# Reading the interface of a minibinder against an IS110-like transposase domain

A helical tryptophan, its broad indole ring next in sequence to an isoleucine and a valine, is the most distinctive residue of this site. It belongs to the target, a transposase IS110-like N-terminal domain-containing protein from Mycobacteriales.

Target sequence: MAWTLGIDVAVRAEHQATLARDGATVWRGRKFWTRPADLERLWADLDLPDPAELTVVVEPTRNAWIVLAEWFRRHGARVAMVPQIR

Starting minibinder, 92 residues: HNYIVDEEFMKKADEEDEEEALKVAGKKKLRKLKKKFIKEAIKELGISSESDIASLIVIYDDESNELQLVAFLNSGKLYVLDILADKVEEYI

Co-folded model of the target and the binder:
């Protein structure tokens, strides 16, 4: 079972996340800040039995994605980056 | 297509982020800012020393002229400090 968390990364606004399982949307429109409480709550809400089944896909804005990538990798998830077109 | 973010990729991204911050703040001012931030993180988190901090990331947003500093602890916890535009001038 493959989980995907797509994050639209922001700097002056909340990030926005969409969770999919095997390509099917489970939920979308989850807003959160780069704050310990927000990230811990998001992680708890994912409630995944195996973090290695999660791929976090970041759609970067500036370099703000780096913090999220580090955080999720430290929690055992794989991270992929979608490059932005200028 | 997507880029896989592994440890090597993260190191390169951190180095590029550090280079951008150095352009804005200058190397000497950035070092002082990082030391001040580490001291505040130790105090705020109640940890015993700087050695409990595994990594520190500095993010500069040139649209808002704001800085964000993030410390990752060896425990996996993080501490975040936003420096707003009117205060960032003290460090540039």
């Amino acid at each position: 079972m493959a989980w995907t968390l797509g994050i639209d990364v922001a700097v002056r606004a909340e990030h926005q996340a969409t969770l999919a399982r095997d390509g099917a949307t489970v939920w979308r429109g989850r807003k959160f800040w780069t704050r310990p409480a927000d990230l811990e709550r998001l992680w708890a809400d994912l409630d995944l039995p195996d973090p290695a089944e999660l791929t976090v896909v970041v759609e970067p804005t500036r370099n703000a994605w780096i913090v999220l990538a580090e955080w999720f990798r430290r929690h055992g998830a794989r991270v992929a980056m979608v490059p932005q077109i200028r | 297509h997507n880029y896989i973010v592994d440890e090597e990729f993260m190191k390169k991204a951190d180095e590029e982020d550090e280079e951008e911050a150095l352009k804005v703040a200058g190397k000497k001012k950035l070092r002082k800012l990082k030391k001040k931030f580490i001291k505040e993180a130790i105090k705020e988190l109640g940890i015993s020393s700087e050695s409990d901090i595994a990594s520190l990331i500095v993010i500069y947003d040139d649209e808002s002229n704001e800085l964000q500093l993030v410390a990752f602890l060896n425990s996996g916890k993080l501490y975040v400090l936003d420096i707003l535009a009117d205060k960032v001038e003290e460090y540039i």

All structures and shifts in binding described here come from computation, with nothing measured. Each mutant is made from and compared with the parent, meaning the best design at that point. Substitutions always refer to the binder.

## The second strand and its neighbouring loop

Q: What happens when p.Val70Trp, in strand 2, is combined with p.Asn74Pro, in the following loop?

A: The mutant scores far above the start and becomes the parent. The starting design cannot be placed reliably on the target, whereas binder Trp70 now rests against target Thr34, Pro36 and Val67, and binder Pro74 grazes target Arg74. The indole offers nonpolar surface and proline may stiffen the loop, but neither substitution can be credited alone.

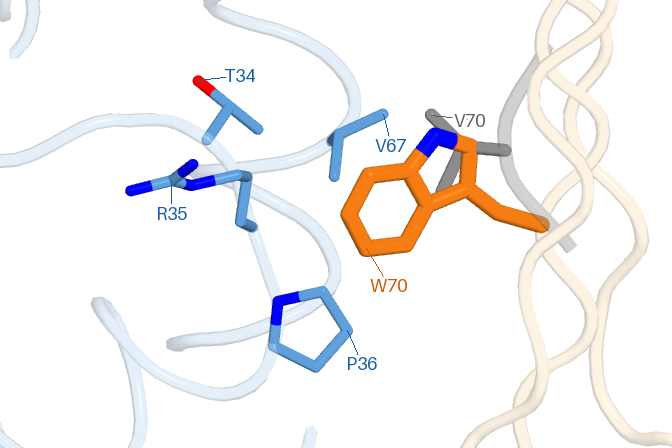
The p.Val70Trp site, with the old side chain gray, the new one orange, and target Thr34, Arg35, Pro36 and Val67 blue. Here and below, any dashes link polar atoms that lie close in one sampled model; only those that persist from model to model count as bonds in the text.

Q: How does p.Pro74Glu fare in that loop?

A: Computed binding goes down, so proline stays. Like proline, glutamate only skims target Arg74, forming no salt bridge with it. One does appear between binder Glu63 and target Arg62, but losing proline's backbone constraint may matter more.

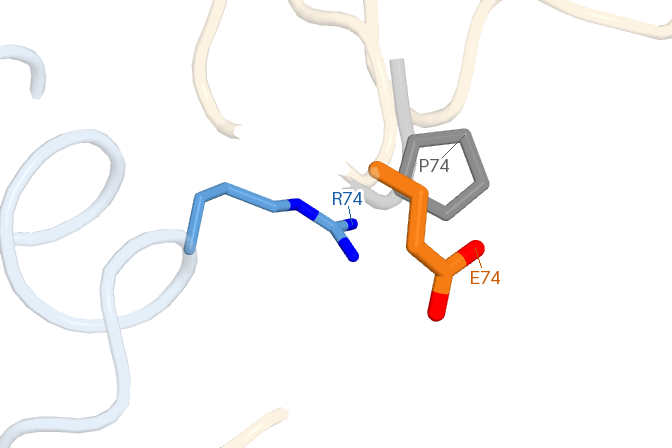
Substitution p.Pro74Glu beside target Arg74.

## The first helix and its surroundings

Q: Where does a mutant carrying p.Ala13Leu in helix 1 and p.Tyr60Arg in strand 1 rank?

A: It ranks far lower, and neither substitution is kept. Leucine meets target Trp65 and Ile66, as alanine does. Binder position 60 loses a backbone hydrogen bond to target Asn63 and brings positive charge close to target Arg62, while binder Val5 and Met10 also lose contacts. Crowding, repulsion or both could be responsible.

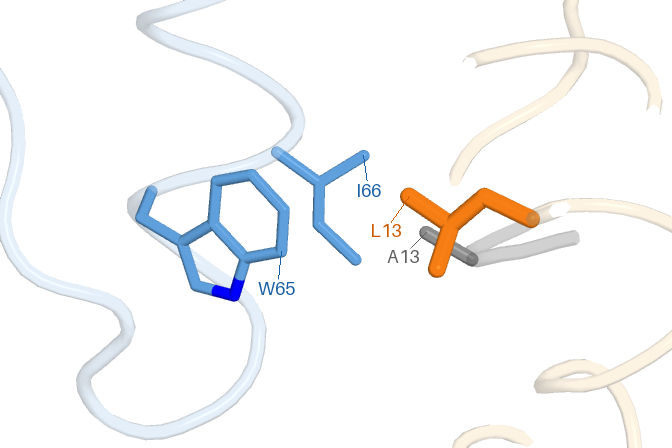
Substitution p.Ala13Leu with target Trp65 and Ile66.

Q: What does p.Asp17Ala do, further along helix 1?

A: Predicted affinity is higher, and this mutant becomes the parent. Aspartate lies against target Asn63 and Ile66, which alanine hardly reaches. A carboxylate is costly to shield from water beside a nonpolar isoleucine, so removing it plausibly outweighs the reduced contact.

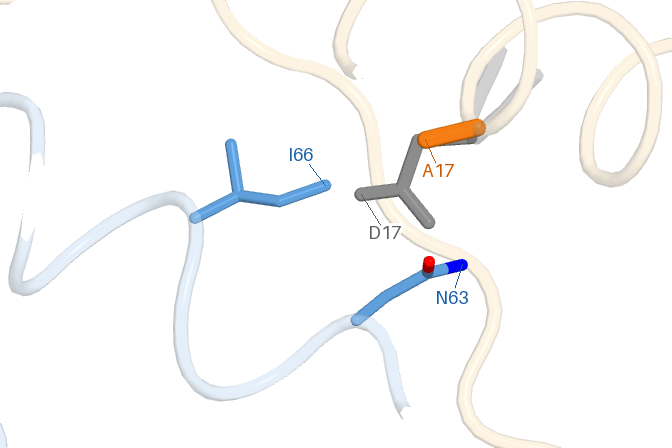
Substitution p.Asp17Ala with target Asn63 and Ile66.

## The N-terminal segment

Q: How does p.Val5Tyr, in the N-terminal loop, compare with the parent?

A: It scores below the parent, which keeps valine. Valine nestles among target Trp65, Val79 and Ala80 and has a backbone hydrogen bond to target Arg73. Tyrosine retains the packing and backbone pairing with target Val79 and both touches and hydrogen-bonds to target Arg73, but gives up target Trp65 and Ala80. The compact branched side chain seems to fit this nonpolar patch better.

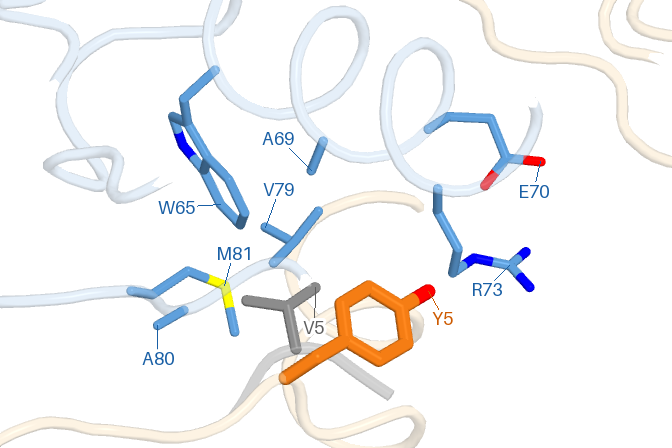
Substitution p.Val5Tyr among target residues including Trp65, Arg73, Val79 and Ala80.

Q: What follows from p.Glu7Ser, at the beginning of helix 1?

A: Computed binding is about level, and the parent stands. Both side chains make only glancing contact with target Arg73, suggesting that glutamate's charge contributes little here.

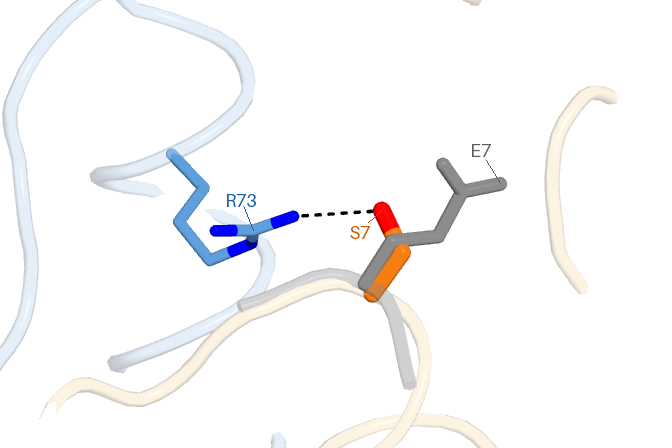
Substitution p.Glu7Ser near target Arg73.

Q: What is the joint effect of p.Asn2Leu and p.Asp6Trp in the N-terminal loop?

A: The mutant ranks lower, and both are dropped. Binder position 2 shifts from target Met81 to Val57 and Val82. Position 6 trades a faint touch on target Arg73 for a tryptophan with no lasting partner. Despite gains elsewhere, binder Val5 loses target Trp65 and its backbone hydrogen bond to target Arg73. The loop may sit less well, through either substitution or both.

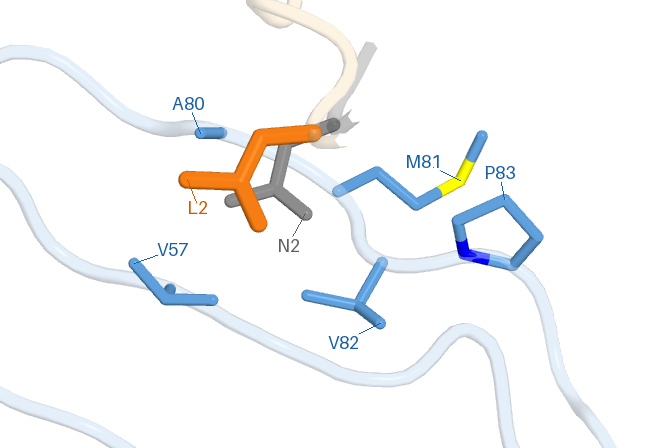
Substitution p.Asn2Leu with target Val57, Ala80, Met81, Val82 and Pro83.

## The face of the sheet

Q: How does the design respond to p.Ser55Tyr in strand 1?

A: Predicted affinity is lower, so serine remains. Its hydroxyl hydrogen-bonds to target Glu70, whereas tyrosine merely leans on that residue, and binder Mets' packing changes too, with Met10 losing target Ala69. A carboxylate is probably better served by a well-placed donor than by an adjacent ring.

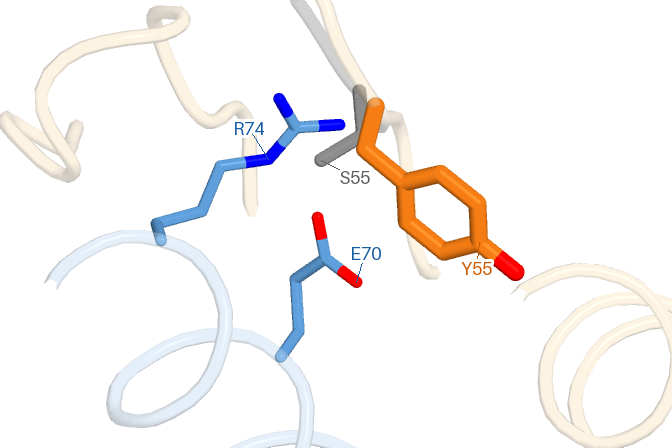
Substitution p.Ser55Tyr with target Glu70 and Arg74.

Q: Where does p.Phe72Val, in strand 2, leave the ranking?

A: It is essentially unchanged, and phenylalanine is retained. The ring spans target Val67, Glu70, Trp71 and Arg74, of which valine reaches only Glu70. New packing by binder Ser55 on target Glu70 and binder Ile57 on target Val67 may compensate. A residue with broad contacts is not necessarily indispensable.

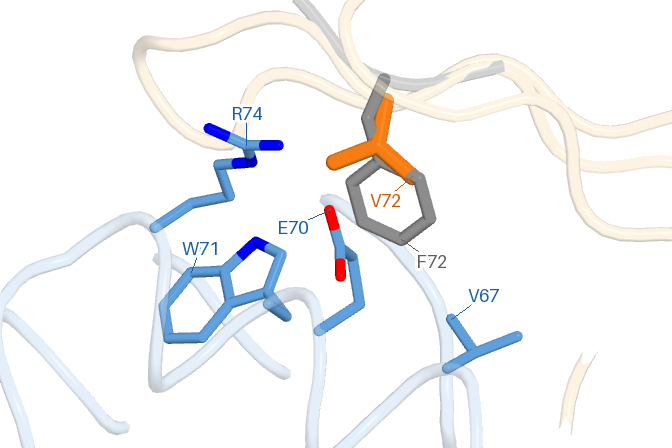
Substitution p.Phe72Val with target Val67, Glu70, Trp71 and Arg74.

Q: What comes of pairing p.Glu63Lys, in the loop after strand 1, with p.Leu78Arg, in strand 3?

A: Computed binding goes down, and the pair is set aside. Binder Glu63 forms a salt bridge with target Arg62, while lysine instead lies against target Val11 and Arg12. Binder Leu78 covers target Pro36, while arginine finds no stable contact. A charge pair and a nonpolar contact vanish together, so their costs cannot be separated.

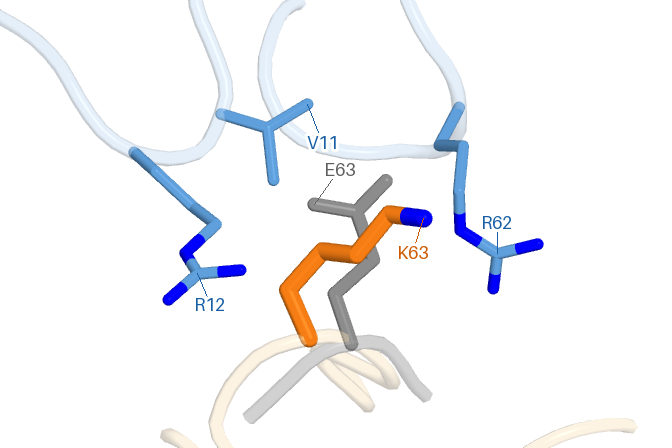
Substitution p.Glu63Lys with target Val11, Arg12 and Arg62.

## Acidic positions in and beside the first helix

Q: What is the effect of p.Glu20Gln in helix 1?

A: The mutant scores about even with the parent and is not adopted. Glutamine preserves the hydrogen bond to target Asn63, whose neutral amide can pair with either an acid or another amide. Binder Glu63 also gains a backbone hydrogen bond to target Arg12, without evident benefit.

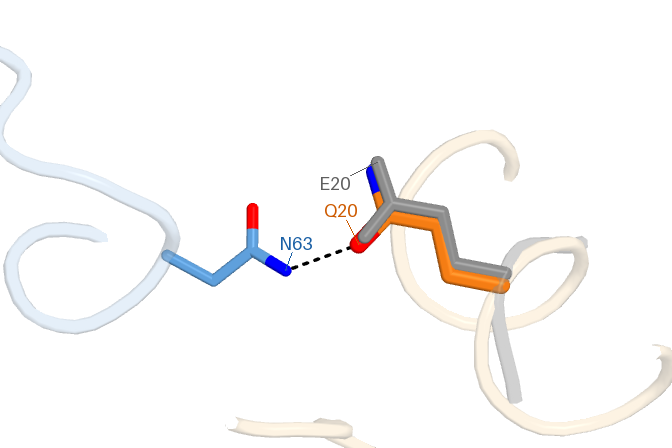
Substitution p.Glu20Gln beside target Asn63.

Q: How does the charge reversal p.Asp6Lys, just before the helix, turn out?

A: Predicted affinity holds roughly steady, and aspartate stays. Either residue scarcely meets target Arg73, which may be why the charge matters little. Binder Val5 loses its packing with target Trp65 and Ala80, while binder Glu63 gains a backbone hydrogen bond to target Arg12. Losing that packing therefore does not always lower the rank.

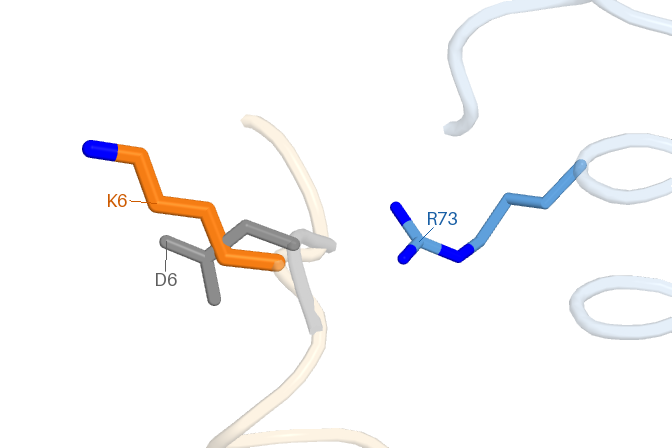
Substitution p.Asp6Lys near target Arg73.

Q: What does shortening a helix 1 side chain through p.Glu7Asp do?

A: Computed binding is much the same, so the parent is unchanged. Aspartate forms a salt bridge with target Arg73, which glutamate only brushes. Such pairs can yield little because both charges must shed water. Glutamate, serine and aspartate all perform similarly here.

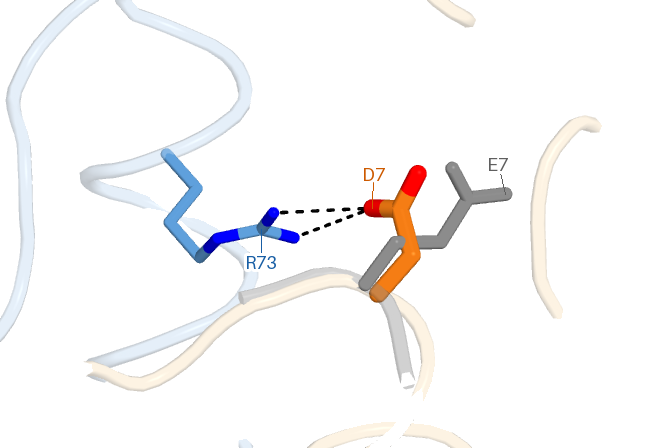
Substitution p.Glu7Asp with target Arg73.

## Along the first and second strands

Q: How does p.Ile57Gln, in strand 1, score?

A: It roughly ties with the parent and is not carried forward. Isoleucine contacts target Ile66 and Glu70, but glutamine has no persistent partner. Elsewhere, binder Asp61 reaches target Val11, binder Trp70 exchanges target Thr34 for Ile66, and binder Asp14 nears the like-charged target Glu70. These mixed changes do not clearly explain the tie.

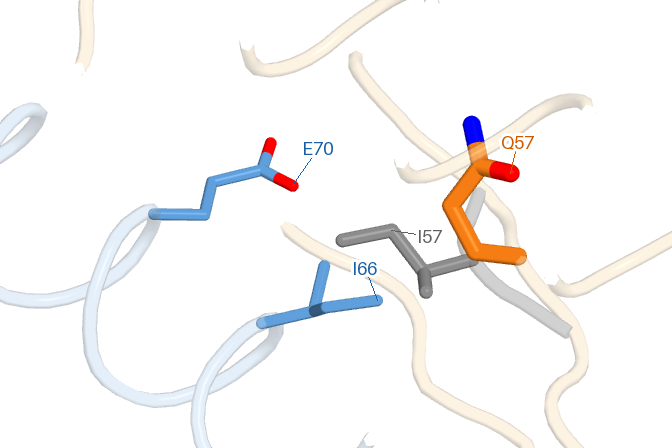
Substitution p.Ile57Gln with target Ile66 and Glu70.

Q: What happens with p.Leu73Asp in strand 2?

A: The rank is about the same, and leucine stays. Neither side chain does more than graze target Arg74, so the added acid gains no salt bridge. Binder Ala54 acquires a backbone hydrogen bond to that arginine and binder Ile57 meets target Val67, with no net advantage.

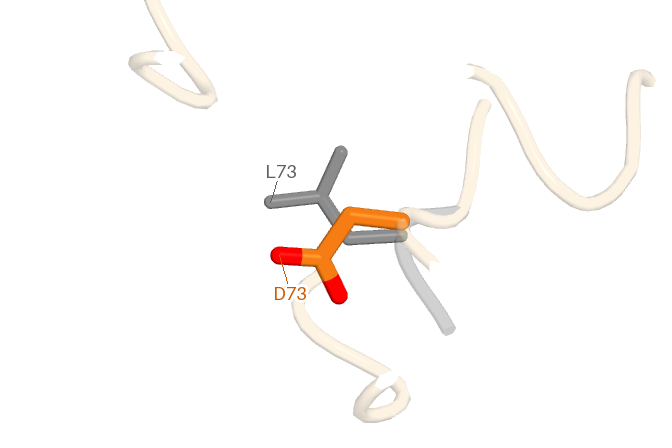
Substitution p.Leu73Asp, with no target residue near enough to be drawn.

Q: And what happens with p.Trp70Ala in the same strand?

A: Computed binding goes up, making this mutant the parent. Tryptophan touches target Thr34 and Val67, and alanine keeps only Val67. Meanwhile, binder Ile57 gains target Val67, binder Asp61 gains target Val11, and binder Glu63 forms a backbone hydrogen bond to target Arg12. Removing bulk may let the sheet settle, although each of these contacts also appears in mutants that rank no higher. With binder Pro74 and Ala17 present, the indole is unnecessary.

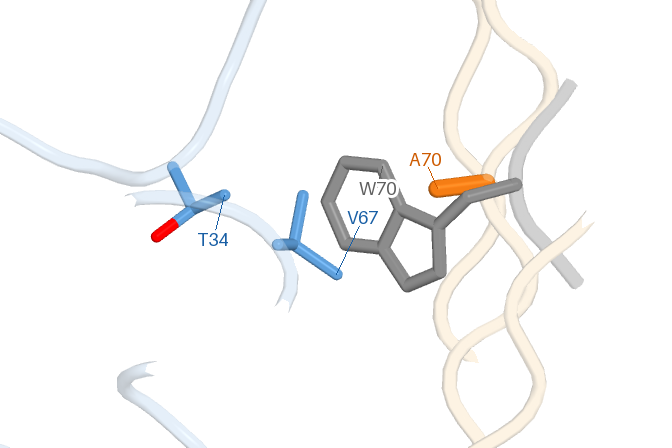
Substitution p.Trp70Ala with target Thr34 and Val67.

## Around target Asn63

Q: How does p.Glu20Ser, in helix 1, compare with this parent?

A: Predicted affinity is comparable, and glutamate is kept. Serine barely reaches target Asn63, so the hydrogen bond disappears, and binder Asn2 also loses target Met81. Binder Tyr60 gains a backbone hydrogen bond to target Asn63, which may offset these losses.

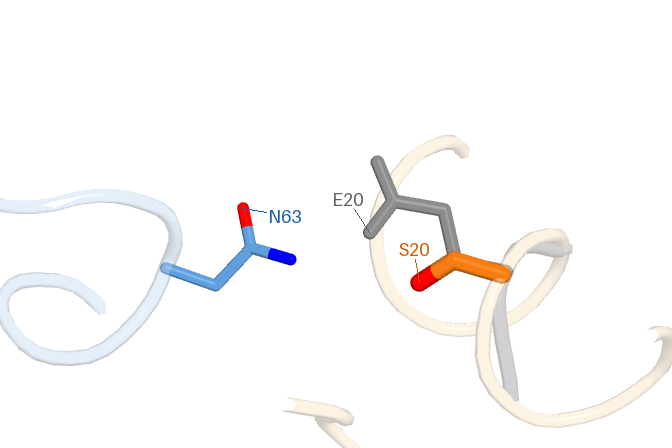
Substitution p.Glu20Ser near target Asn63.

Q: What results from p.Ile59Val in strand 1?

A: The mutant ranks alongside the parent and does not replace it. Valine maintains isoleucine's contact with target Asn63 and adds target Ile66, while binder Tyr60 gains a backbone hydrogen bond to target Asn63. Both side chains are branched, nonpolar and suited to strands, which probably makes them interchangeable here.

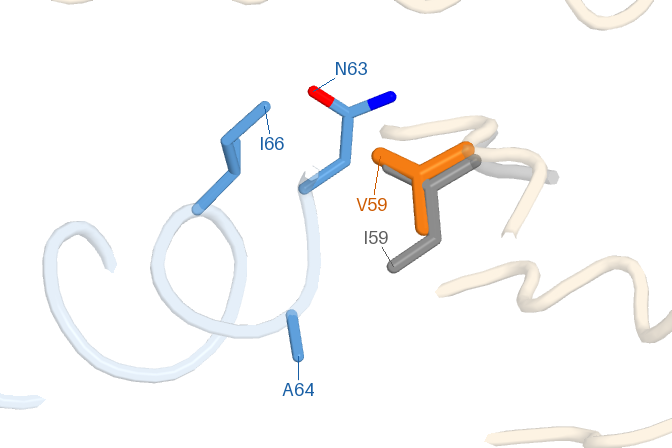
Substitution p.Ile59Val with target Asn63, Ala64 and Ile66.

## The whole interface

The best design carries p.Asp17Ala, p.Val70Ala and p.Asn74Pro relative to the start. It ranks far higher than the start, and its interface is predicted with confidence.

Final sequence: HNYIVDEEFMKKADEEAEEEALKVAGKKKLRKLKKKFIKEAIKELGISSESDIASLIVIYDDESNELQLAAFLPSGKLYVLDILADKVEEYI

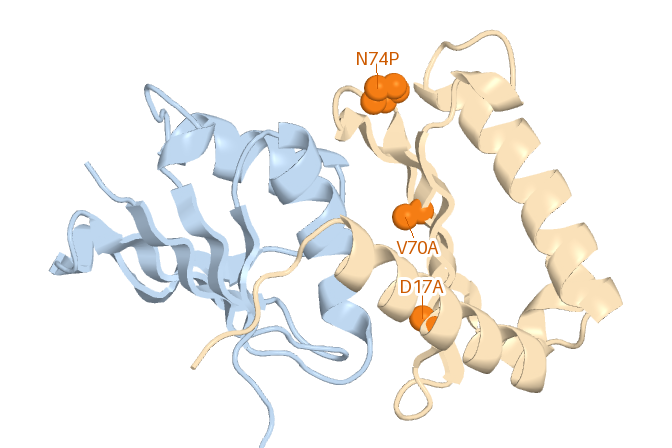
The final complex, with the target pale blue, the binder pale orange and the side chains that differ from the start as orange spheres.

The predictions favor a binder that pairs its N-terminal backbone with a target strand and covers the neighbouring helical surface with nonpolar side chains. Binder Tyr3 and Val5 make backbone hydrogen bonds with target Met81 and Val79, respectively. Binder Val5, Phe9 and Ala13 gather around target Trp65, while binder Met10 lies across target Ala69, Glu70 and Arg73. From the sheet, binder Ile57, Ala70 and Phe72 meet target Val67, and binder Leu78 and Val80 cover target Pro36. Several of these positions are never varied, so their roles rest on the modelled structure alone.

Among polar contacts, the predictions favor a small hydrogen-bond donor at binder position 55, facing target Glu70. The best model also places the acidic binder residues Asp61, Asp62 and Glu63 around target Arg62. Elsewhere in the binder, the computed preferences are valine over tyrosine at 5, alanine over aspartate at 17, alanine over tryptophan at 70 and proline over glutamate at 74. Positions 6, 7, 20, 57, 59, 72 and 73 tolerate the single substitutions tried.

The predictions argue against large aromatic side chains at binder positions 5, 55 and 70. More tentatively, because the evidence comes from paired substitutions, they also disfavor extra bulk at 13, large nonpolar residues at 2 and 6, arginine at 78, and positive charge at 60 or 63, near target Arg62.